Single edits to a minibinder against a bacterial HTH arsR-type domain-containing protein

Target sequence: MRLKHFNVSFGEQVFKALGDESRIRILNLLQKNKEMCISDIEQVLDFTQTKTSRHLIYLKNSGLVSFRRVDNWVYYFLRDETADLLNQVFNYLEKDDVLIKDQNTYLVLYSNRELAVNKLHNRKWVAAP

Starting binder, 90 residues: SEEDRRVYARLARRVERLARQFEAEPATDENVLRTGRLLAEVYYEFLVHEGEPDDAEWVRENLGNRDFLFIAVSFRYSFYRKLRRLVEEA

Predicted starting complex, target first:
């Protein structure tokens, strides 16, 4: 545990961010999968682009997530400052059916993509099924 | 309707062109922000066409928000696929 100084202001931001079901669903996926591209978050959760954008911007401004770019790929991940806290939060939620379904949906999507990495890369421009 | 199909097809061509240009260039912050703004403008036009005034206003208010522009670039493929599906359904 290396979270040395959680002042009241930052703690308030963290707890406010957790006070929303959509953000809990996003944070759960990021906690379980380390990092995700934003289109996978949108697809798994069946959010609109605007809804996904609003919540990810909120989470970034709250200090809970960040992103990095690798070439033309953008990935979101949990920042280290809150990772241990969020691990504990999601232990309390580990049996929730919505969160379990979200993760299972992503594992199916990811498994199909991993087996067809070259196909997936080339298929970015094809119409969705 | 035929009008809807024409709009969706026009927007899809713009998204495809912007995304292909972005992938042909270095992924510098400047190129990401420029492409993200252009894609966000296409998304704004789409939302206006769909009659989504609250979402359209939010997008317009965020055309200068760096975090949103990075997100807008990240959505380029899913947005394109959505427009193509709408062309087929129209």
């Amino acid at each position: 545990m290396r979270l040395k100084h959680f002042n009241v202001s930052f703690g308030e931001q963290v707890f406010k961010a957790l006070g929303d079901e959509s953000r809990i669903r996003i944070l759960n996926l990021l906690q379980k999968n380390k990092e995700m591209c934003i289109s996978d978050i949108e697809q798994v959760l069946d959010f609109t682009q605007t809804k996904t954008s609003r919540h990810l911007i909120y989470l970034k401004n709250s200090g809970l997530v960040s992103f990095r770019r690798v070439d033309n790929w953008v990935y979101y991940f949990l920042r280290d400052e809150t990772a241990d806290l969020l691990n504990q939060v999601f232990n309390y939620l580990e049996k929730d059916d919505v969160l379990i379904k979200d993760q299972n949906t992503y594992l199916v999507l990811y498994s199909n993509r991993e087996l067809a990495v070259n196909k997936l890369h080339n298929r970015k421009w094809v119409a969705a099924p | 309707s035929e009008e809807d199909r024409r709009v969706y097809a026009r927007l899809a061509r713009r998204v495809e062109r912007l995304a292909r240009q972005f992938e042909a260039e270095p992924a510098t912050d400047e190129n990401v922000l420029r492409t993200g703004r252009l894609l966000a403008e296409v998304y704004y036009e789409f939302l206006v066409h769909e009659g989504e005034p609250d979402d359209a206003e939010w997008v317009r208010e965020n055309l200068g928000n760096r975090d949103f522009l990075f997100i807008a670039v990240s959505f380029r493929y899913s947005f394109y696929r959505k427009l193509r599906r709408l062309v087929e359904e129209a």

The site on the target had a helical part, including I38, S39, E42, Q49, S53, R54, I57 and K60, and a strand part, including F67, R69 and Y76. Target loops added residues such as N72 and W125. The starting binder laid helix 4 across the site, with helices 2 and 3 also reaching the target and helix 1 resting against target W125.

All structures were computed, and each edit's effect on binding was judged by computation rather than measured. Every round made one edit to the parent, meaning the best design up to that point.

Round 1 compared E23→Q, in binder helix 1, with the parent. Its predicted binding was judged equivalent. The glutamate had only grazed target N72 and W125, while the glutamine lay against target K124 and W125 and hydrogen-bonded to the W125 backbone. These added loop contacts apparently counted for little, and the edit was not kept.

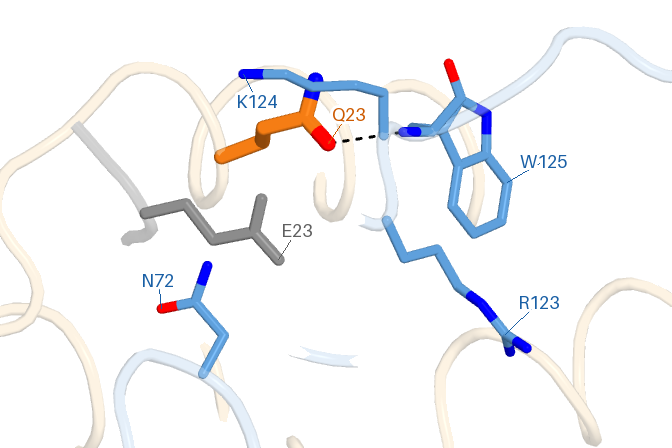
E23→Q near target N72, K124 and W125, with the old side chain in gray, the new one in orange and target residues in blue. Here and below, any dashes link polar atoms that lie close in one sampled model; the description keeps to bonds found in a majority of the models.

In round 2, the R81→E variant, in helix 4, showed about the same predicted binding. The arginine had brushed target K124, and the glutamate made no lasting contact, although binder V87 now met target P129. Reversing the charge near a lysine produced no salt bridge, probably because the position was too peripheral. R81 stayed.

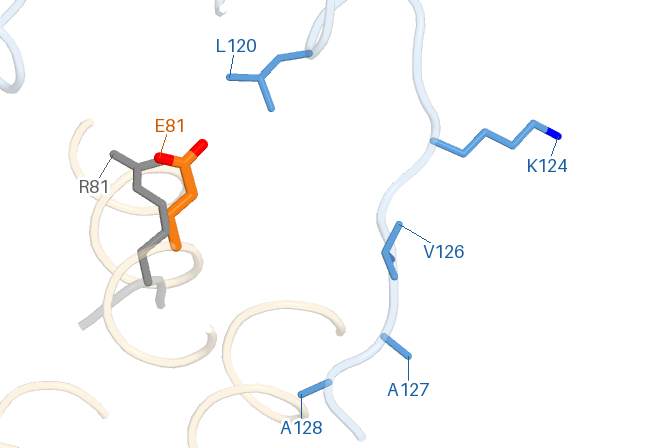
R81→E with target L120, K124, V126, A127 and A128.

Round 3 was D55→L, in helix 3, and the computed verdict was a severely impaired binder. The aspartate had sat against target T50 and formed a salt bridge with target R54. The variant could not be placed reliably on the target, so its contacts were unknown. A hydrophobic side chain plausibly fitted poorly beside a hydroxyl and a positive charge. The parent kept D55.

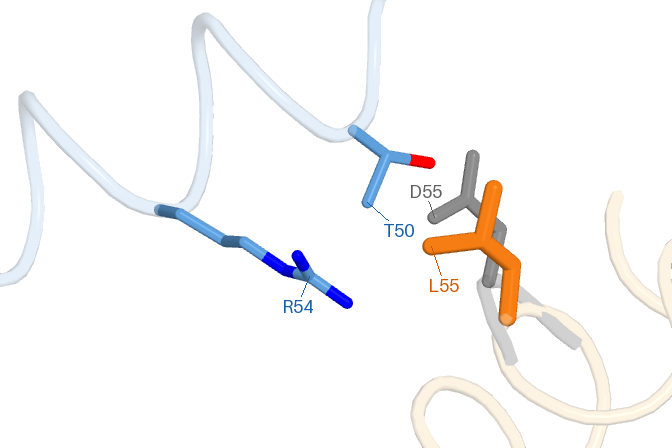
D55→L, overlaid on the parent's pose, with target T50 and R54.

When D67→N was introduced into helix 4 in round 4, the complex was predicted to be weaker. The aspartate had formed a salt bridge with target K60, whereas the asparagine rested on target I57 instead. The hydrogen bond from binder S78 to target E42 also disappeared. Since aspartate and asparagine are similar in size, the missing charge was the likely cause. The edit was dropped.

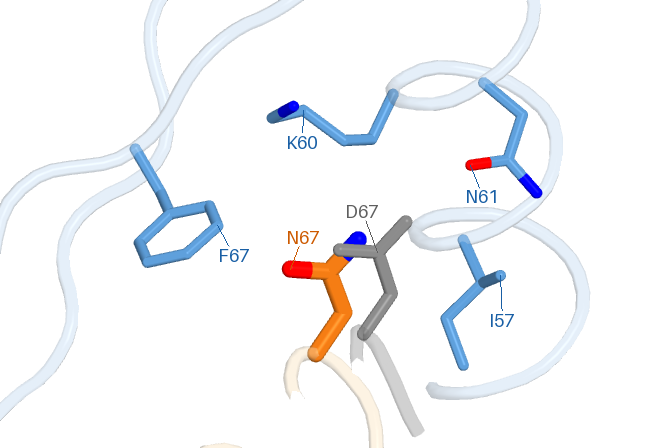
D67→N with target I57, K60, N61 and F67.

Round 5 tried S78→N, in helix 4, which was predicted to give a better binder. The serine had hydrogen-bonded to target E42. The asparagine kept that bond and also bonded to the backbone of target S39. Its longer side chain, ending in an amide that can both donate and accept, seemed better able to span this polar patch. The variant became the parent.

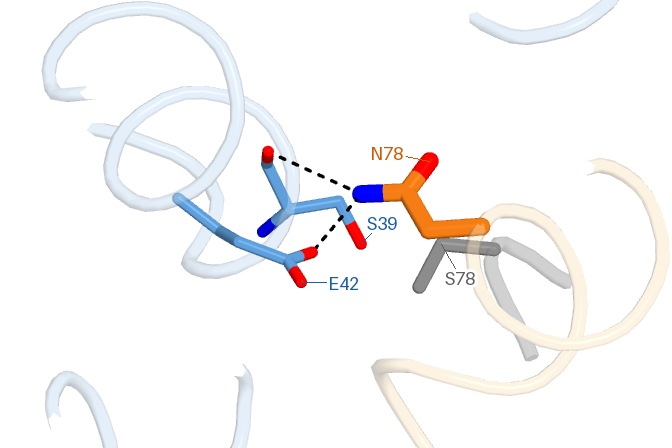
S78→N with target S39 and E42.

In round 6, F75→L, in helix 4, made the modelled interaction stronger than the parent's. The phenylalanine had contacted target I38, S39, E42, Q49 and T52. The leucine kept these except T52, and binder F70 lost its contact with target R69. The contacts alone did not explain the gain, though a smaller aliphatic group may have fitted more easily between target I38 and its polar neighbours. L75 was carried forward with N78.

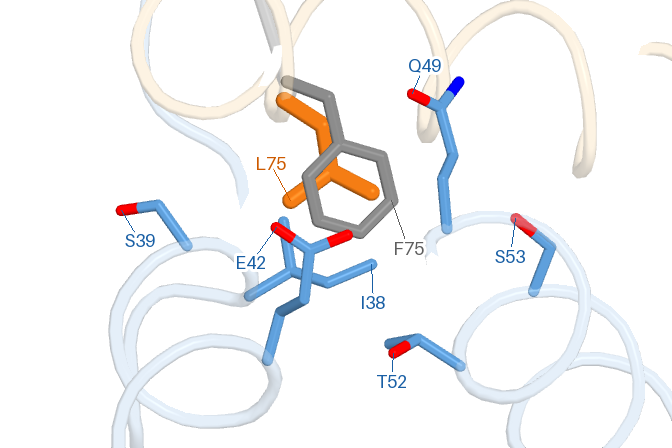
F75→L with target I38, S39, E42, Q49 and T52.

Round 7 set F79→V, in helix 4, against the parent, and its predicted binding was judged worse. Both side chains only skimmed target Q49. Elsewhere, binder Y43 lost its hydrogen bonds to target T50, while binder D55 gained a salt bridge to target R54 and binder R81 reached target A128. These mixed shifts gave no clear cause; perhaps the ring had supported neighbouring binder side chains. F79 was retained.

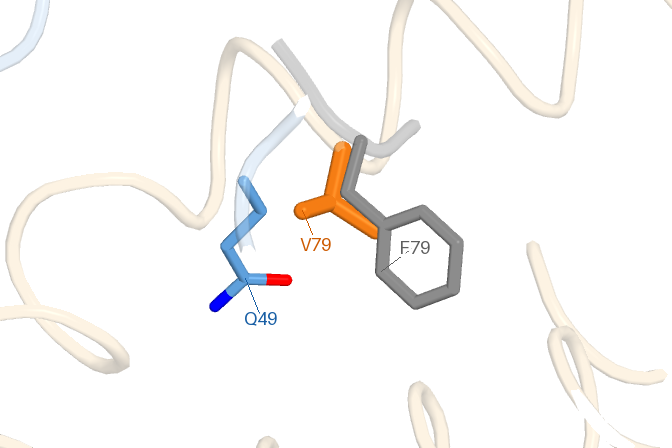
F79→V with target Q49.

In round 8, the I71→K variant, in helix 4, showed greatly reduced predicted binding. The isoleucine had nestled among target I38, S53 and I57, and with lysine no dependable bound arrangement emerged. The likely difficulty was burying a long, positively charged side chain between the target's isoleucines. The parent was unchanged.

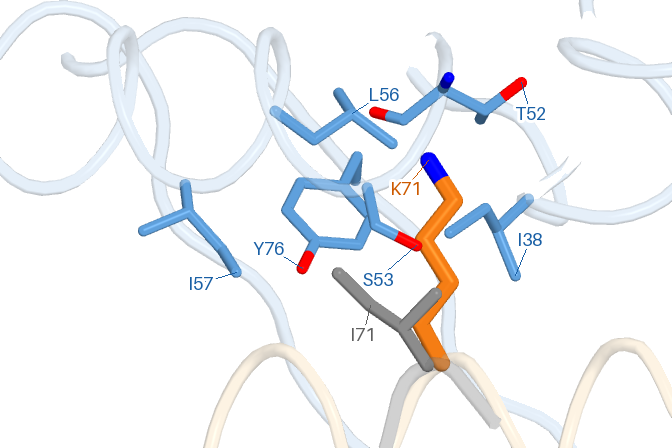
I71→K, overlaid on the parent's pose, with target I38, S53, L56, I57 and Y76.

Round 9 was N78→G, in helix 4. The predicted verdict was a much poorer binder. The asparagine had lain against target S39 and hydrogen-bonded to its backbone and to target E42, and glycine held none of these contacts. Glycine also tends to destabilize helices, which may have added to the cost. N78 stayed.

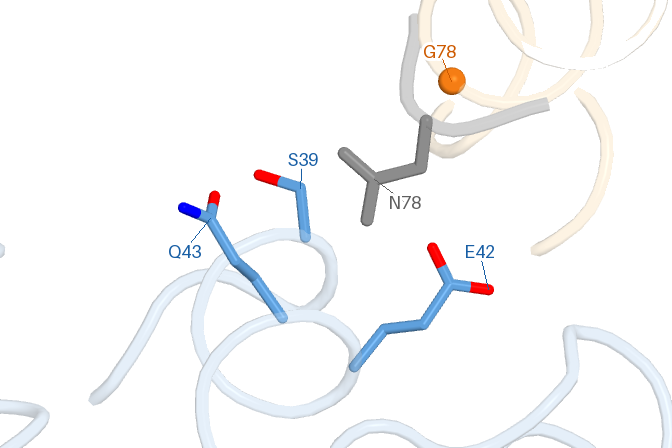
N78→G with target S39, E42 and Q43.

When R20→F was introduced into helix 1 in round 10, the modelled complex was about as tight as before. The arginine had leaned on target W125, but the phenylalanine found no stable partner, despite the nearby aromatic ring. Binder D67 picked up a contact with target F67. The arginine's contact appeared dispensable, and the edit was not adopted.

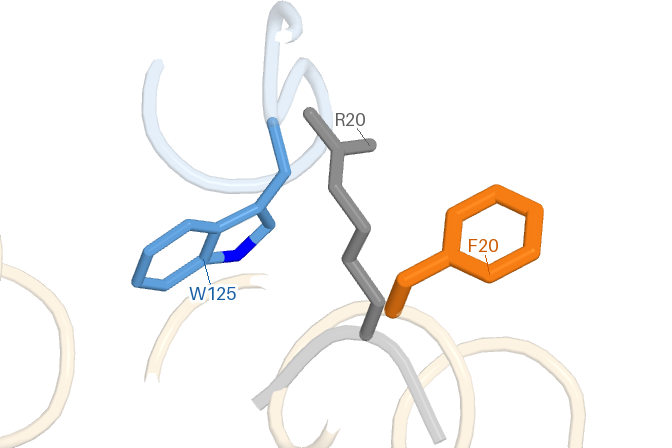
R20→F with target W125.

Round 11 tried T28→I, in the loop between binder helices 1 and 2, and the prediction marked it as probably neutral. Either residue made only glancing contact with target R69, and binder V32 lost its contact with that arginine. Extra hydrophobic surface seemed to have little to cover here. The parent kept T28.

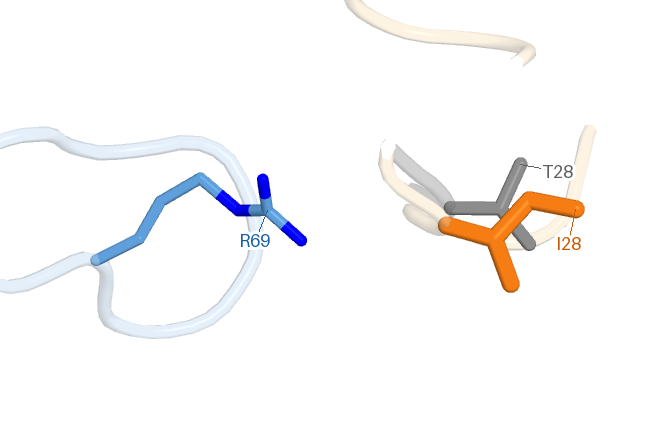
T28→I with target R69.

In round 12, W58→R, in helix 3, made the predicted interaction far weaker than the parent's. The tryptophan had covered target T50, S53, R54 and I57 along one helix face. The variant gave no trustworthy placement. Arginine presumably could not replace the broad indole surface, and it would have brought a positive charge close to target R54. W58 was retained.

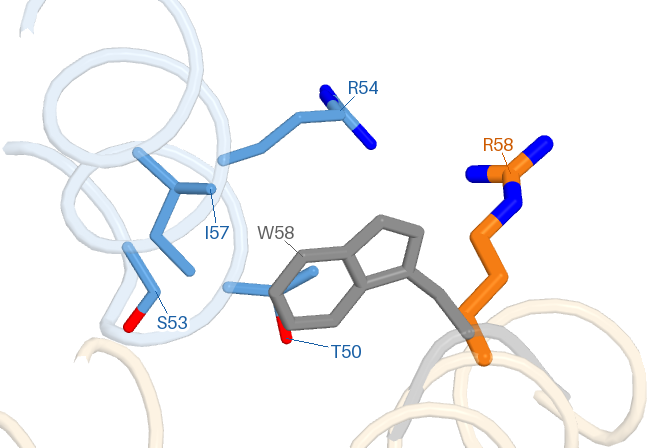
W58→R, overlaid on the parent's pose, with target T50, S53, R54 and I57.

Round 13 compared I71→Q, in helix 4, with the parent. Its predicted binding was judged better. The glutamine preserved the isoleucine's packing against target I38, S53 and I57 and added hydrogen bonds to target S53 and Y76. Binder D67, F70 and S74 gained contacts with target F67, R69 and W73, respectively, while binder R20 left target W125 and binder A27 and V32 left target R69. Taken with the lysine result, this suggested a pocket that welcomed a neutral polar group able to pair with its hydroxyls, but not a positive charge. Q71 joined L75 and N78 in the parent.

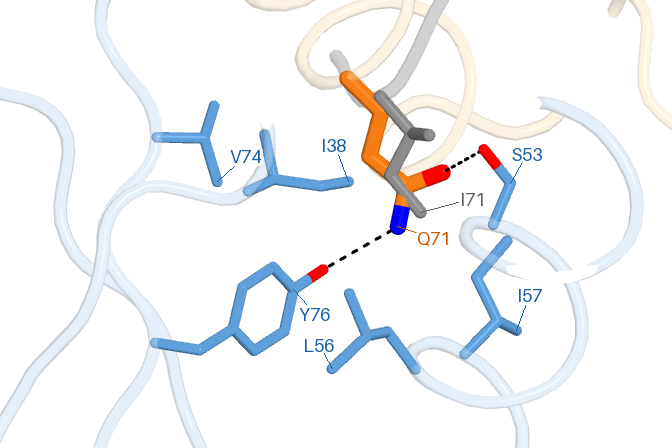
I71→Q with target I38, S53, I57 and Y76.

In round 14, the L75→G variant, in helix 4, showed reduced predicted binding. The leucine had filled the space by target I38, S39, E42 and Q49, whereas glycine scarcely reached S39. With leucine ranked above both phenylalanine and glycine, the position appeared to prefer a medium-sized side chain, though helix stability may also have contributed. L75 stayed.

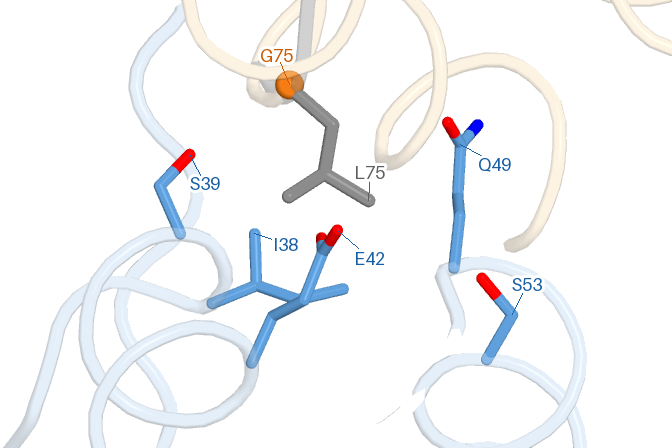
L75→G with target I38, S39, E42 and Q49.

Round 15 was F70→Y, in helix 4, and the computed verdict was an equivalent binder. Both rings lay against target F67 and R69, and the added hydroxyl made no hydrogen bond to the target. Binder Y77 gained a contact with target K124 as binder A19 lost its contact with target W125. The shared ring probably did the same job in both, and F70 was kept.

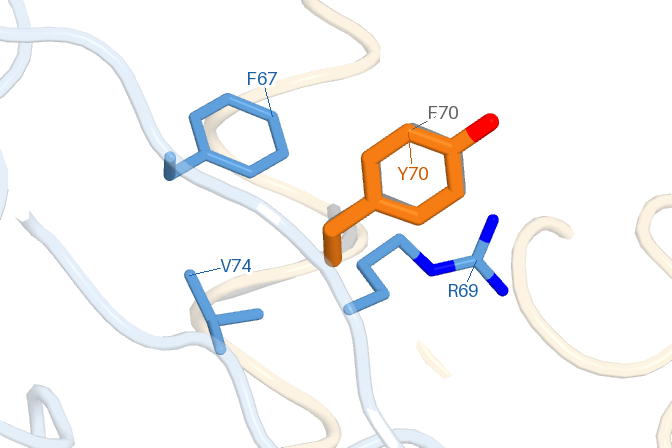
F70→Y with target F67, R69 and V74.

When Y43→T was introduced into helix 2 in round 16, the predicted strength of the complex was essentially no different. The tyrosine had rested on target Q49 and hydrogen-bonded to the side chain and backbone of target T50. The threonine still touched Q49 and hydrogen-bonded to it instead, while binder D55 gained a hydrogen bond to target T50. Either the new bonds compensated or the old ones had been worth little. The parent kept Y43.

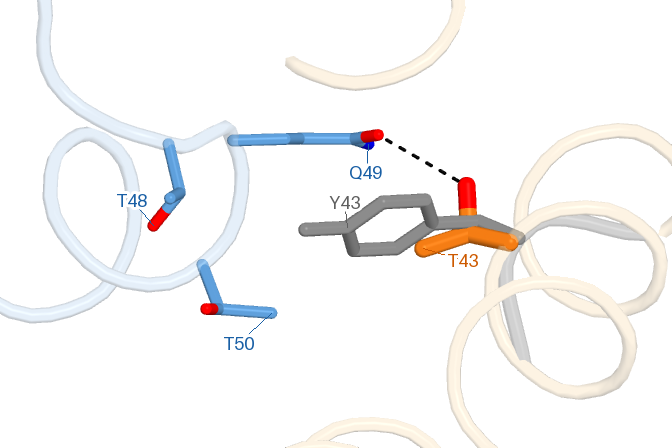
Y43→T with target T48, Q49 and T50.

Round 17 tried Y43→F at the same position, and the prediction again pointed to a neutral change. Removing the hydroxyl removed the hydrogen bonds to target T50 but left the ring against target Q49. Those bonds therefore seemed to add little, perhaps because water could satisfy the same groups. Contact with Q49 was common to all three side chains. The edit was not carried forward.

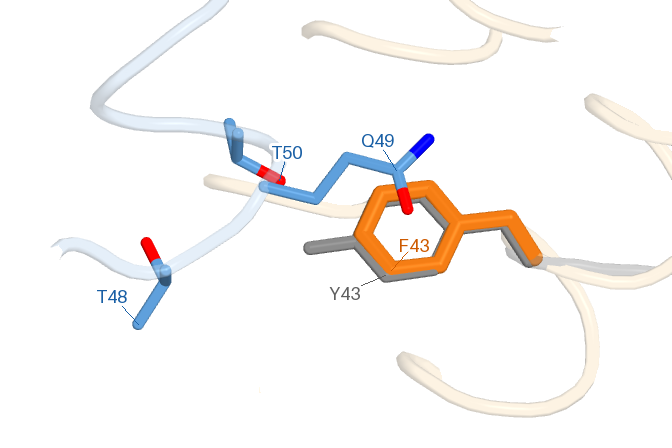
Y43→F with target T48, Q49 and T50.

The best design overall carried I71→Q, F75→L and S78→N, on successive turns of helix 4. Its predicted binding ranked far above that of the start, and its interface was modelled with confidence.

Final binder: SEEDRRVYARLARRVERLARQFEAEPATDENVLRTGRLLAEVYYEFLVHEGEPDDAEWVRENLGNRDFLFQAVSLRYNFYRKLRRLVEEA

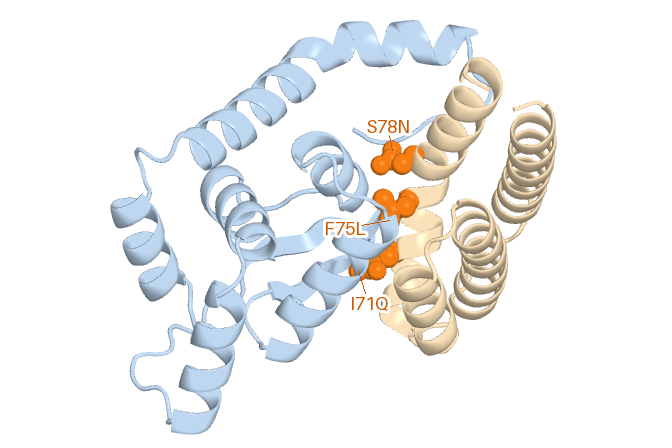
The whole final complex, with the target in pale blue, the binder in pale orange and the side chains that differ from the start as orange spheres.

Against this target, the predictions favored an interface carried by binder helix 4, with support from helix 3. On helix 4, they preferred glutamine at 71 to bond with target S53 and Y76, a medium-sized hydrophobic leucine at 75 beside target I38, asparagine at 78 to link target S39 and E42, and a negative charge at 67 facing target K60. On helix 3, they favored the broad ring of W58 along the target helix and aspartate at 55 near target T50 and R54, although the final model lacked that aspartate's salt bridge. Binder F79 was also preferred over valine despite having little direct contact.

The predictions disfavored a positive charge at binder 58 or 71, leucine at 55, loss of the charge at 67, and glycine at 75 or 78. The edits tried at binder 20, 23, 28, 43, 70 and 81 left predicted binding about the same, even when hydrogen bonds were made or broken.